# Mutating a nanobody against a phasin domain-containing protein

The target is a phasin domain-containing protein from Halomonadaceae.

Target sequence: MQDKMMDAFNTQTRQMFEPMRKMNSLMLNNMEKLTQYQLEAMKRYSQMGTERIRSATEIKDAESLRDFGTKQAEMMNELSQQMQEDARVMGEMSLQFKSEMEKLFSEAGQKMSEQATSAVKGEQPAKASSQSSRKN

Starting nanobody, numbered sequentially along the chain: QVQLQESGGGLVQAGGSLRLSCAASGIISDQNLLAWYRQTPGKQRERIAIIFSADFTSYVDSVKGRFTISRDDAKNTMYLQMNSLIPEDTAVYYCNLLNLDGDDPGSFWGRGTQVTVSS

Predicted structure:
């Protein structure tokens, strides 16, 4: 009798913390994705910078200096465009993460409300009533 | 290591359409960001489309509305449907797989396929 009550208590406690574990896992996964994307972008920017430095070592007369300046302006435009697009992608990744977190929060709150209602009545879980007056 | 192979390129008249395919040698998963790039001679590669999922795609302005990126993870393949082609679309097209898994990150490229749009 006492062992079954302790097992039931432990199981219910674990189920109450399971949504927090899922949210932490989602947060970690999103941080890893953003980090890897940002590292790849910085690799691209660094490679562009290295190419421009290499080109600078090849300046030897007025013609090659003019060509370097023209290509430097072109690279700055390309870098600006890549950075803008990378910011857009990371922003979209963050919006998807926010949406998934909001979904998990909503599901966890509904499950906890259902469990609390069952525990108070000591009966089978009733269909959740949407009586949380704090939700809009 | 993931190997990527593009196909479907070729010569097409302006206003025509092509569908590019990119077959991956490994499993494509939700940890992979897939992209199409293109490169004209003397210019840097330009990322023109990305896909993470059916609801997460992005395009550069010059191809928006004309090109559609898609992925079929069951076939380990991604696609680029190119409609209303113009001569400025002439380039070598590359597929790219970026593995965003923090434990095994990587960026992988195909060999490229030539698309030529005649006026």
């Amino acid at each position: 009798m006492q062992d079954k009550m302790m097992d039931a208590f432990n199981t219910q406690t674990r189920q109450m913390f399971e949504p927090m574990r899922k949210m932490n896992s989602l947060m970690l996964n999103n941080m890893e994705k953003l980090t890897q994307y940002q590292l790849e972008a910085m690799k691209r920017y660094s490679q562009m910078g290295t190419e421009r430095i290499r080109s600078a070592t090849e300046i030897k007369d007025a013609e090659s200096l003019r060509d370097f300046g023209t290509k430097q302006a072109e690279m700055m435009n390309e870098l600006s465009q890549q950075m803008q697009e990378d910011a857009r992608v990371m922003g979209e990744m963050s919006l998807q993460f926010k949406s998934e977190m909001e979904k998990l929060f909503s599901e966890a709150g509904q499950k906890m409300s259902e469990q609390a209602t069952s525990a108070v009545k000591g009966e089978q879980p009733a269909k959740a009533s949407s009586q949380s007056s704090r939700k809009n | 290591q993931v190997q990527l192979q593009e196909s479907g390129g070729g010569l097409v008249q302006a206003g025509g359409s092509l569908r590019l395919s990119c077959a991956a040698s490994g499993i494509i998963s939700d940890q992979n960001l897939l992209a199409w790039y293109r490169q004209t001679p003397g210019k840097q590669r330009e990322r023109i489309a990305i896909i993470f999922s059916a609801d997460f795609t992005s395009y550069v302005d010059s191809v928006k509305g004309r090109f559609t990126i898609s992925r079929d993870d069951a076939k380990n393949t991604m696609y680029l449907q190119m409609n209303s082609l113009i001569p400025e679309d002439t380039a070598v097209y590359y597929c790219n797989l970026l593995n965003l898994d923090g434990d095994d990150p990587g960026s992988f490229w195909g060999r490229g396929t030539q698309v030529t749009v005649s006026s």

All structures and binding outcomes here come from prediction, not measurement.

## Isoleucine in place of Leu33, phenylalanine in place of Leu100

Set against the starting design, this variant is predicted to bind less well. Both leucines, in CDR1 and CDR3, lie against target Tyr37. Ile33 only grazes target Lys33, while Phe100 keeps target Gln36 but trades Lys33 and Tyr37 for Glu32. Leucine's shape may suit Tyr37 better, though the two mutations cannot be separated.

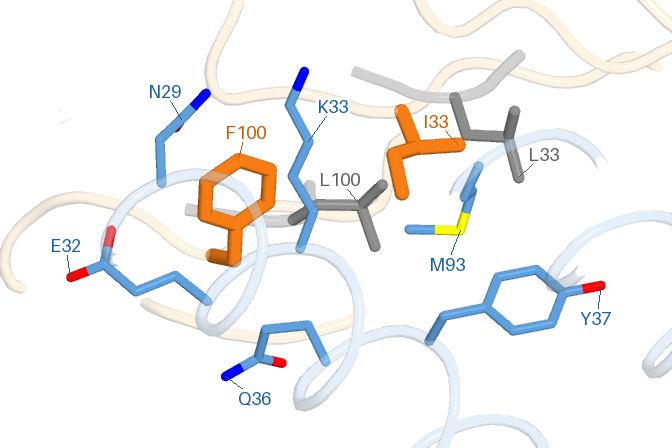
Phe100 and Ile33 near target Lys33, Gln36 and Tyr37, with old side chains gray, new ones orange and target residues blue. Throughout, dashed lines are the polar contacts of just the one model drawn; some don't hold up in repeat predictions, and the text doesn't count them.

## Threonine in place of Gln31, aspartate in place of Leu100

Versus the working design, this pair binds far worse in the model, with no reliable pose. Gln31 in CDR1 had hydrogen-bonded to target Asn29, which threonine may be too short to reach. Aspartate plausibly pays to bury a charge where leucine covered target Lys33, Gln36 and Tyr37.

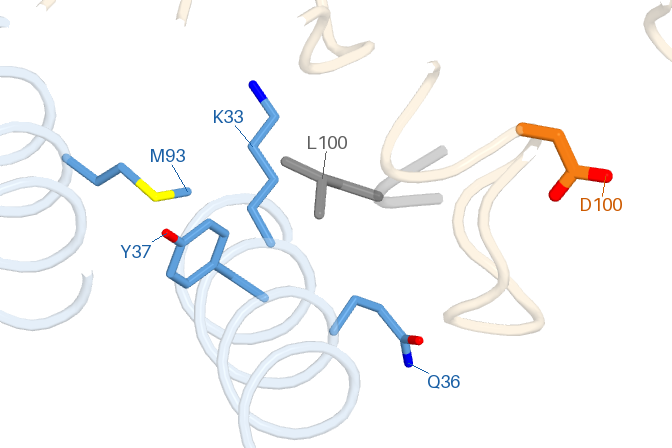
Asp100 overlaid on the earlier pose, near target Lys33, Gln36 and Tyr37.

## Glycine in place of Asp55

This mutation has little predicted effect on binding. Neither residue at this CDR2 position holds a steady target contact, which probably explains the tolerance. The starting sequence remains the working design.

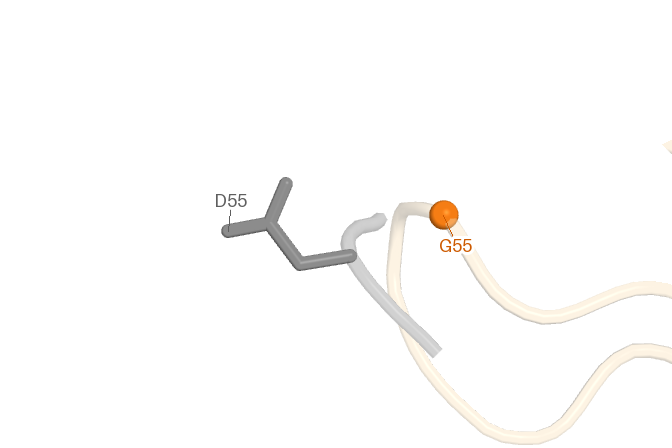
Gly55 in place of aspartate, with no target residue close enough to draw.

## Threonine in place of Ser53, leucine in place of Phe56

Introducing these CDR2 mutations increases predicted affinity. Ser53 had no steady partner, whereas Thr53 hydrogen-bonds to target Gln96. Leu56 keeps phenylalanine's contacts with target Glu92 and Met93 and adds Gln96, while binder Phe52 reaches target Phe97. The smaller leucine may let the loop settle against this helix. Both mutations enter the working design.

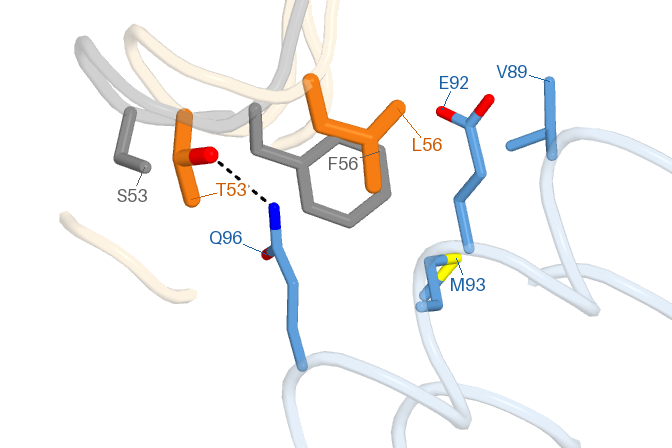
Leu56 and Thr53 beside target Glu92, Met93 and Gln96.

## Tryptophan in place of Phe52, lysine in place of Leu98

Versus the working design, this variant is probably a far weaker binder, and its placement is uncertain. Phe52 sat among target Lys33, Met93 and Phe97, where tryptophan may be too large. Leu98 in CDR3 rested on target Glu40; lysine could in principle pair with that acid, but any benefit fails to show in this combination.

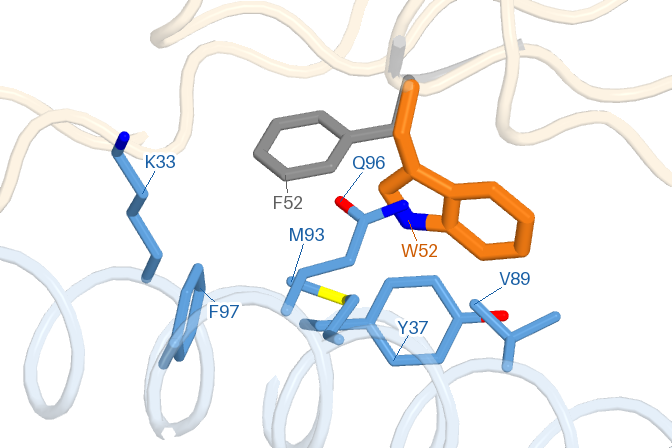
Trp52 overlaid on the earlier pose, near target Lys33, Met93 and Phe97.

## Tyrosine in place of Phe52

With this mutation, the modelled association seems to improve. The ring still rests on target Met93 and Phe97, and the residue now hydrogen-bonds to target Lys33. Tyrosine appears to suit a greasy patch with a polar rim. Tyr52 joins the working design.

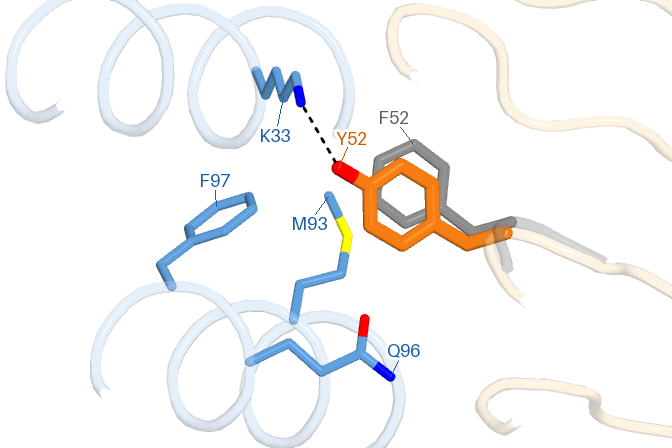
Tyr52 among target Lys33, Met93 and Phe97.

## Asparagine in place of Gln31

Compared with the working design, this variant's predicted binding is about the same. Gln31 hydrogen-bonds to target Asn29 and Lys33, whereas the shorter asparagine only brushes Lys33. Those bonds apparently contribute little, perhaps because water can replace them. Gln31 stays for now.

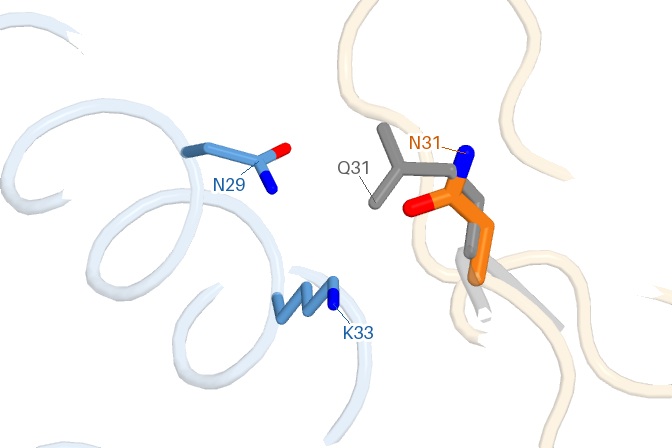
Asn31 near target Asn29 and Lys33.

## Aspartate in place of Ser58

Versus the working design, this variant is predicted to bind far worse, and it finds no dependable pose. Ser58 in CDR2 hydrogen-bonds to target Glu85 and Arg88. Aspartate might pair with the arginine, but repulsion from Glu85 probably dominates.

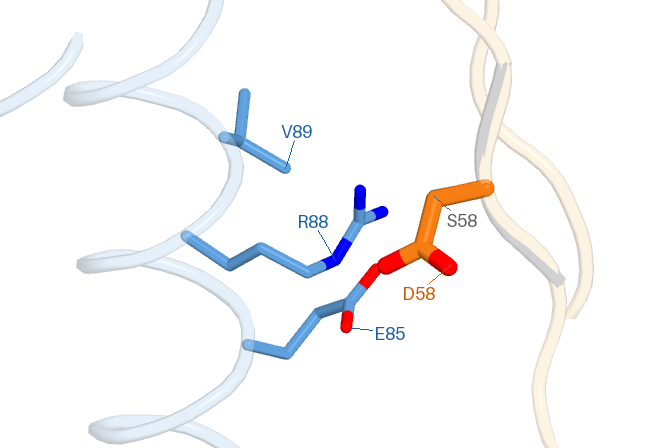
Asp58 overlaid on the earlier pose, near target Glu85 and Arg88.

## Phenylalanine in place of Leu100, threonine in place of Ser107

These CDR3 mutations weaken predicted binding. Phe100 keeps target Lys33 and Gln36 but exchanges Tyr37 for Met93, and binder Tyr52 loses target Phe97. Thr107 merely skims target Glu40 and Lys43, where serine had no steady contact. Both Phe100 variants lose this position's contact with Tyr37, which suggests a poor fit, though neither isolates it.

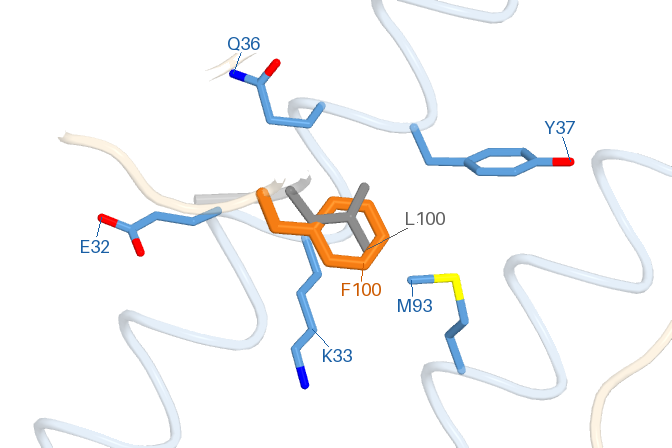
Phe100 near target Lys33, Gln36, Tyr37 and Met93.

## Serine in place of Tyr52, proline in place of Tyr59

Introducing these CDR2 mutations sharply decreases predicted affinity and leaves the pose unresolved. Serine removes the ring that covered target Met93 and Phe97. Tyr59 hardly touched target Glu85, but proline could distort its backbone. Either change might be responsible.

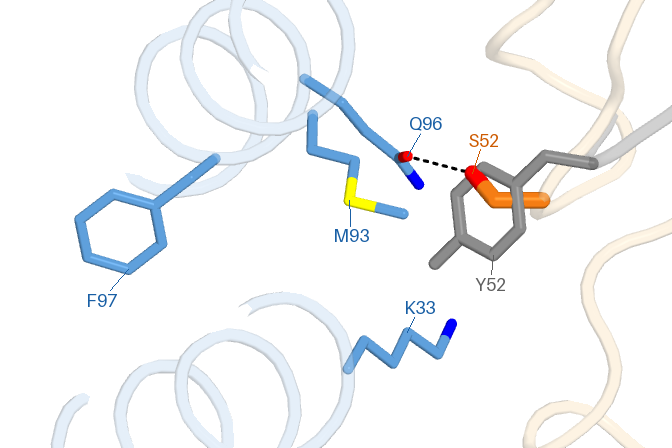
Ser52 near target Lys33, Met93 and Phe97.

## Serine in place of Thr53, phenylalanine in place of Leu56

Versus the working design, this reversion is probably the weaker binder. Position 53 loses its hydrogen bond to target Gln96. Phe56 shifts from target Met93 and Gln96 toward Arg88 and Val89, and binder Tyr52 loses target Phe97. The threonine and leucine pair thus seems useful with either phenylalanine or tyrosine at 52.

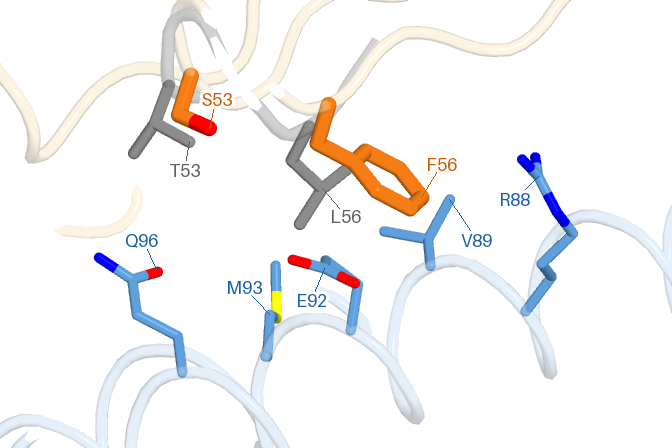
Phe56 and Ser53 beside target Arg88, Val89, Glu92 and Gln96.

## Tyrosine in place of Leu56, glycine in place of Ser58

With these mutations, the modelled association seems to hold. Tyr56 also leaves target Met93 and Gln96 for Arg88 and Val89, and binder Thr53 loses its hydrogen bond. Glycine gives up serine's bonds to target Glu85 and Arg88, but Tyr56 now bonds to Glu85, which may compensate. The working design is unchanged.

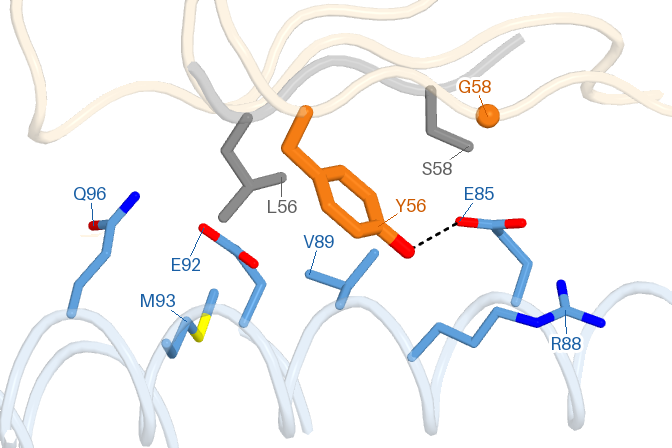
Tyr56 and Gly58 near target Glu85, Arg88, Val89 and Glu92.

## Asparagine in place of Gln31, valine in place of Leu98

Set against the working design, this variant shows superior predicted binding. Asn31 again gives up its hydrogen bonds, and Val98 keeps target Glu40 while releasing Tyr37. Elsewhere, binder Asp30 gains a salt bridge to target Lys33, and framework Gln44 meets target Met75 and Glu78.

Asn31 alone made little difference, which points to valine or to the combination. A smaller residue may let the nanobody reseat, though the local contacts do not explain the gain. Both mutations are carried forward.

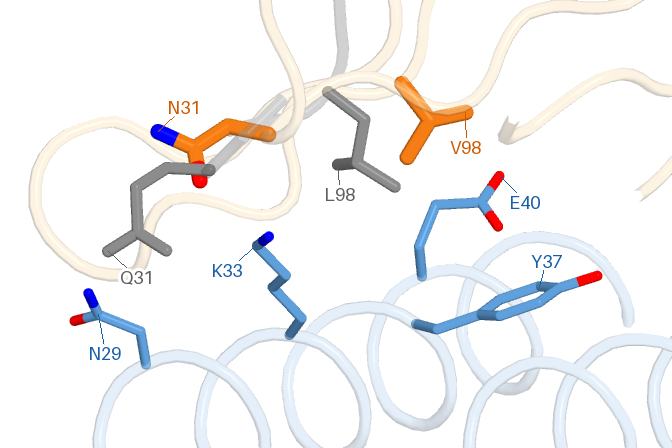
Val98 and Asn31 with target Asn29, Lys33, Tyr37 and Glu40.

## Asparagine in place of Gly102

Versus the working design, this variant binds about equally well in the model. Gly102 in CDR3 bonds to target Glu32 through its backbone; asparagine instead lies against Glu32 and hydrogen-bonds to target Gln36. Binder Asp101 and Asp103 move clear of Glu32's like charge, but Ser58 loses its bond to target Glu85. The changes may cancel, and glycine stays.

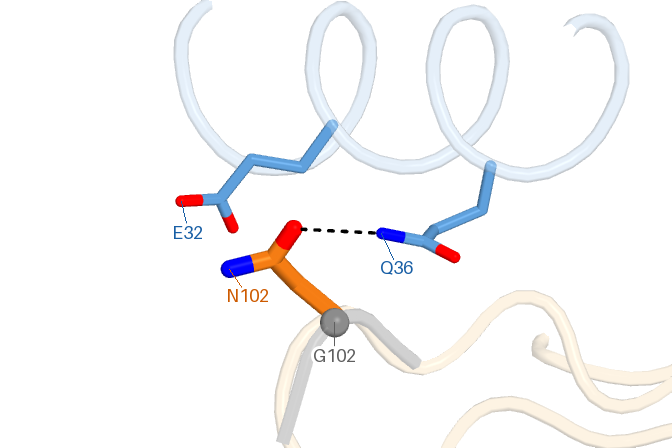
Asn102 beside target Glu32 and Gln36.

## Phenylalanine in place of Leu33, tryptophan in place of Asp55

This pair weakens predicted binding. Phe33 keeps target Tyr37 and adds Val89, while Trp55 finds no steady partner where aspartate grazed target Gln96. Binder Gln44, Arg47 and Tyr52 lose contacts with target Glu78, Gln82 and Phe97, respectively. The added bulk may shift the whole nanobody.

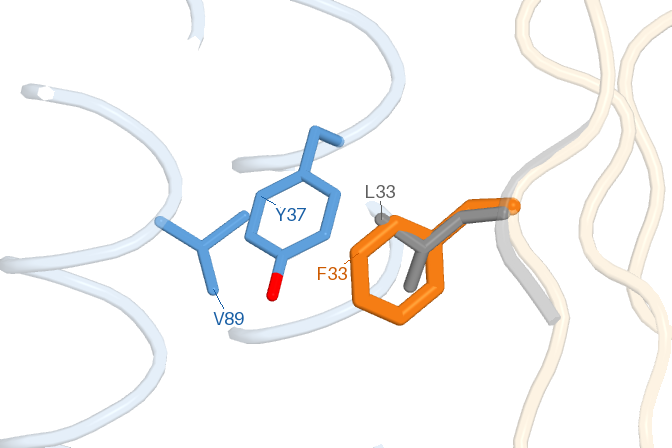
Phe33 beside target Tyr37 and Val89.

## The best design

The best design carries Asn31, Tyr52, Thr53, Leu56 and Val98. It is predicted to bind far better than the starting nanobody, with a confidently modelled interface.

Final sequence: QVQLQESGGGLVQAGGSLRLSCAASGIISDNNLLAWYRQTPGKQRERIAIIYTADLTSYVDSVKGRFTISRDDAKNTMYLQMNSLIPEDTAVYYCNLVNLDGDDPGSFWGRGTQVTVSS

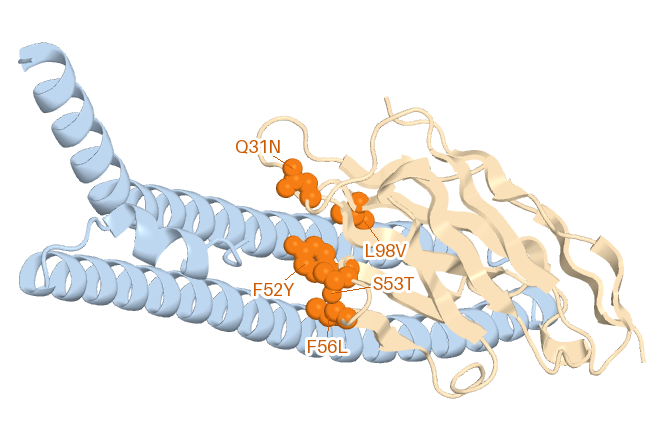
The final complex, with the target pale blue, the binder pale orange and side chains that differ from the start as orange spheres.

## What this target wants from a binder

The predictions favor moderately sized side chains fitted against the target's helices. In CDR2, they favor tyrosine at 52, covering target Met93 and Phe97 while bonding to Lys33, and threonine at 53 paired with leucine at 56, engaging target Gln96. A small, uncharged residue suits 58, beside target Glu85.

Around target Tyr37, the predictions favor keeping binder Leu33 and Leu100, with valine at 98 against target Glu40. Binder Asp30 and Arg47 supply salt bridges to target Lys33 and to Glu85 and Asp86, although neither was mutated. Positions 31, 55 and 102 tolerate some change.

The clearest thing to avoid is aspartate at 58. On weaker evidence from paired mutations, the predictions also disfavor new charges at 98 or 100, phenylalanine at 33 or 100, isoleucine at 33, tryptophan at 52 or 55, serine at 52 and proline at 59.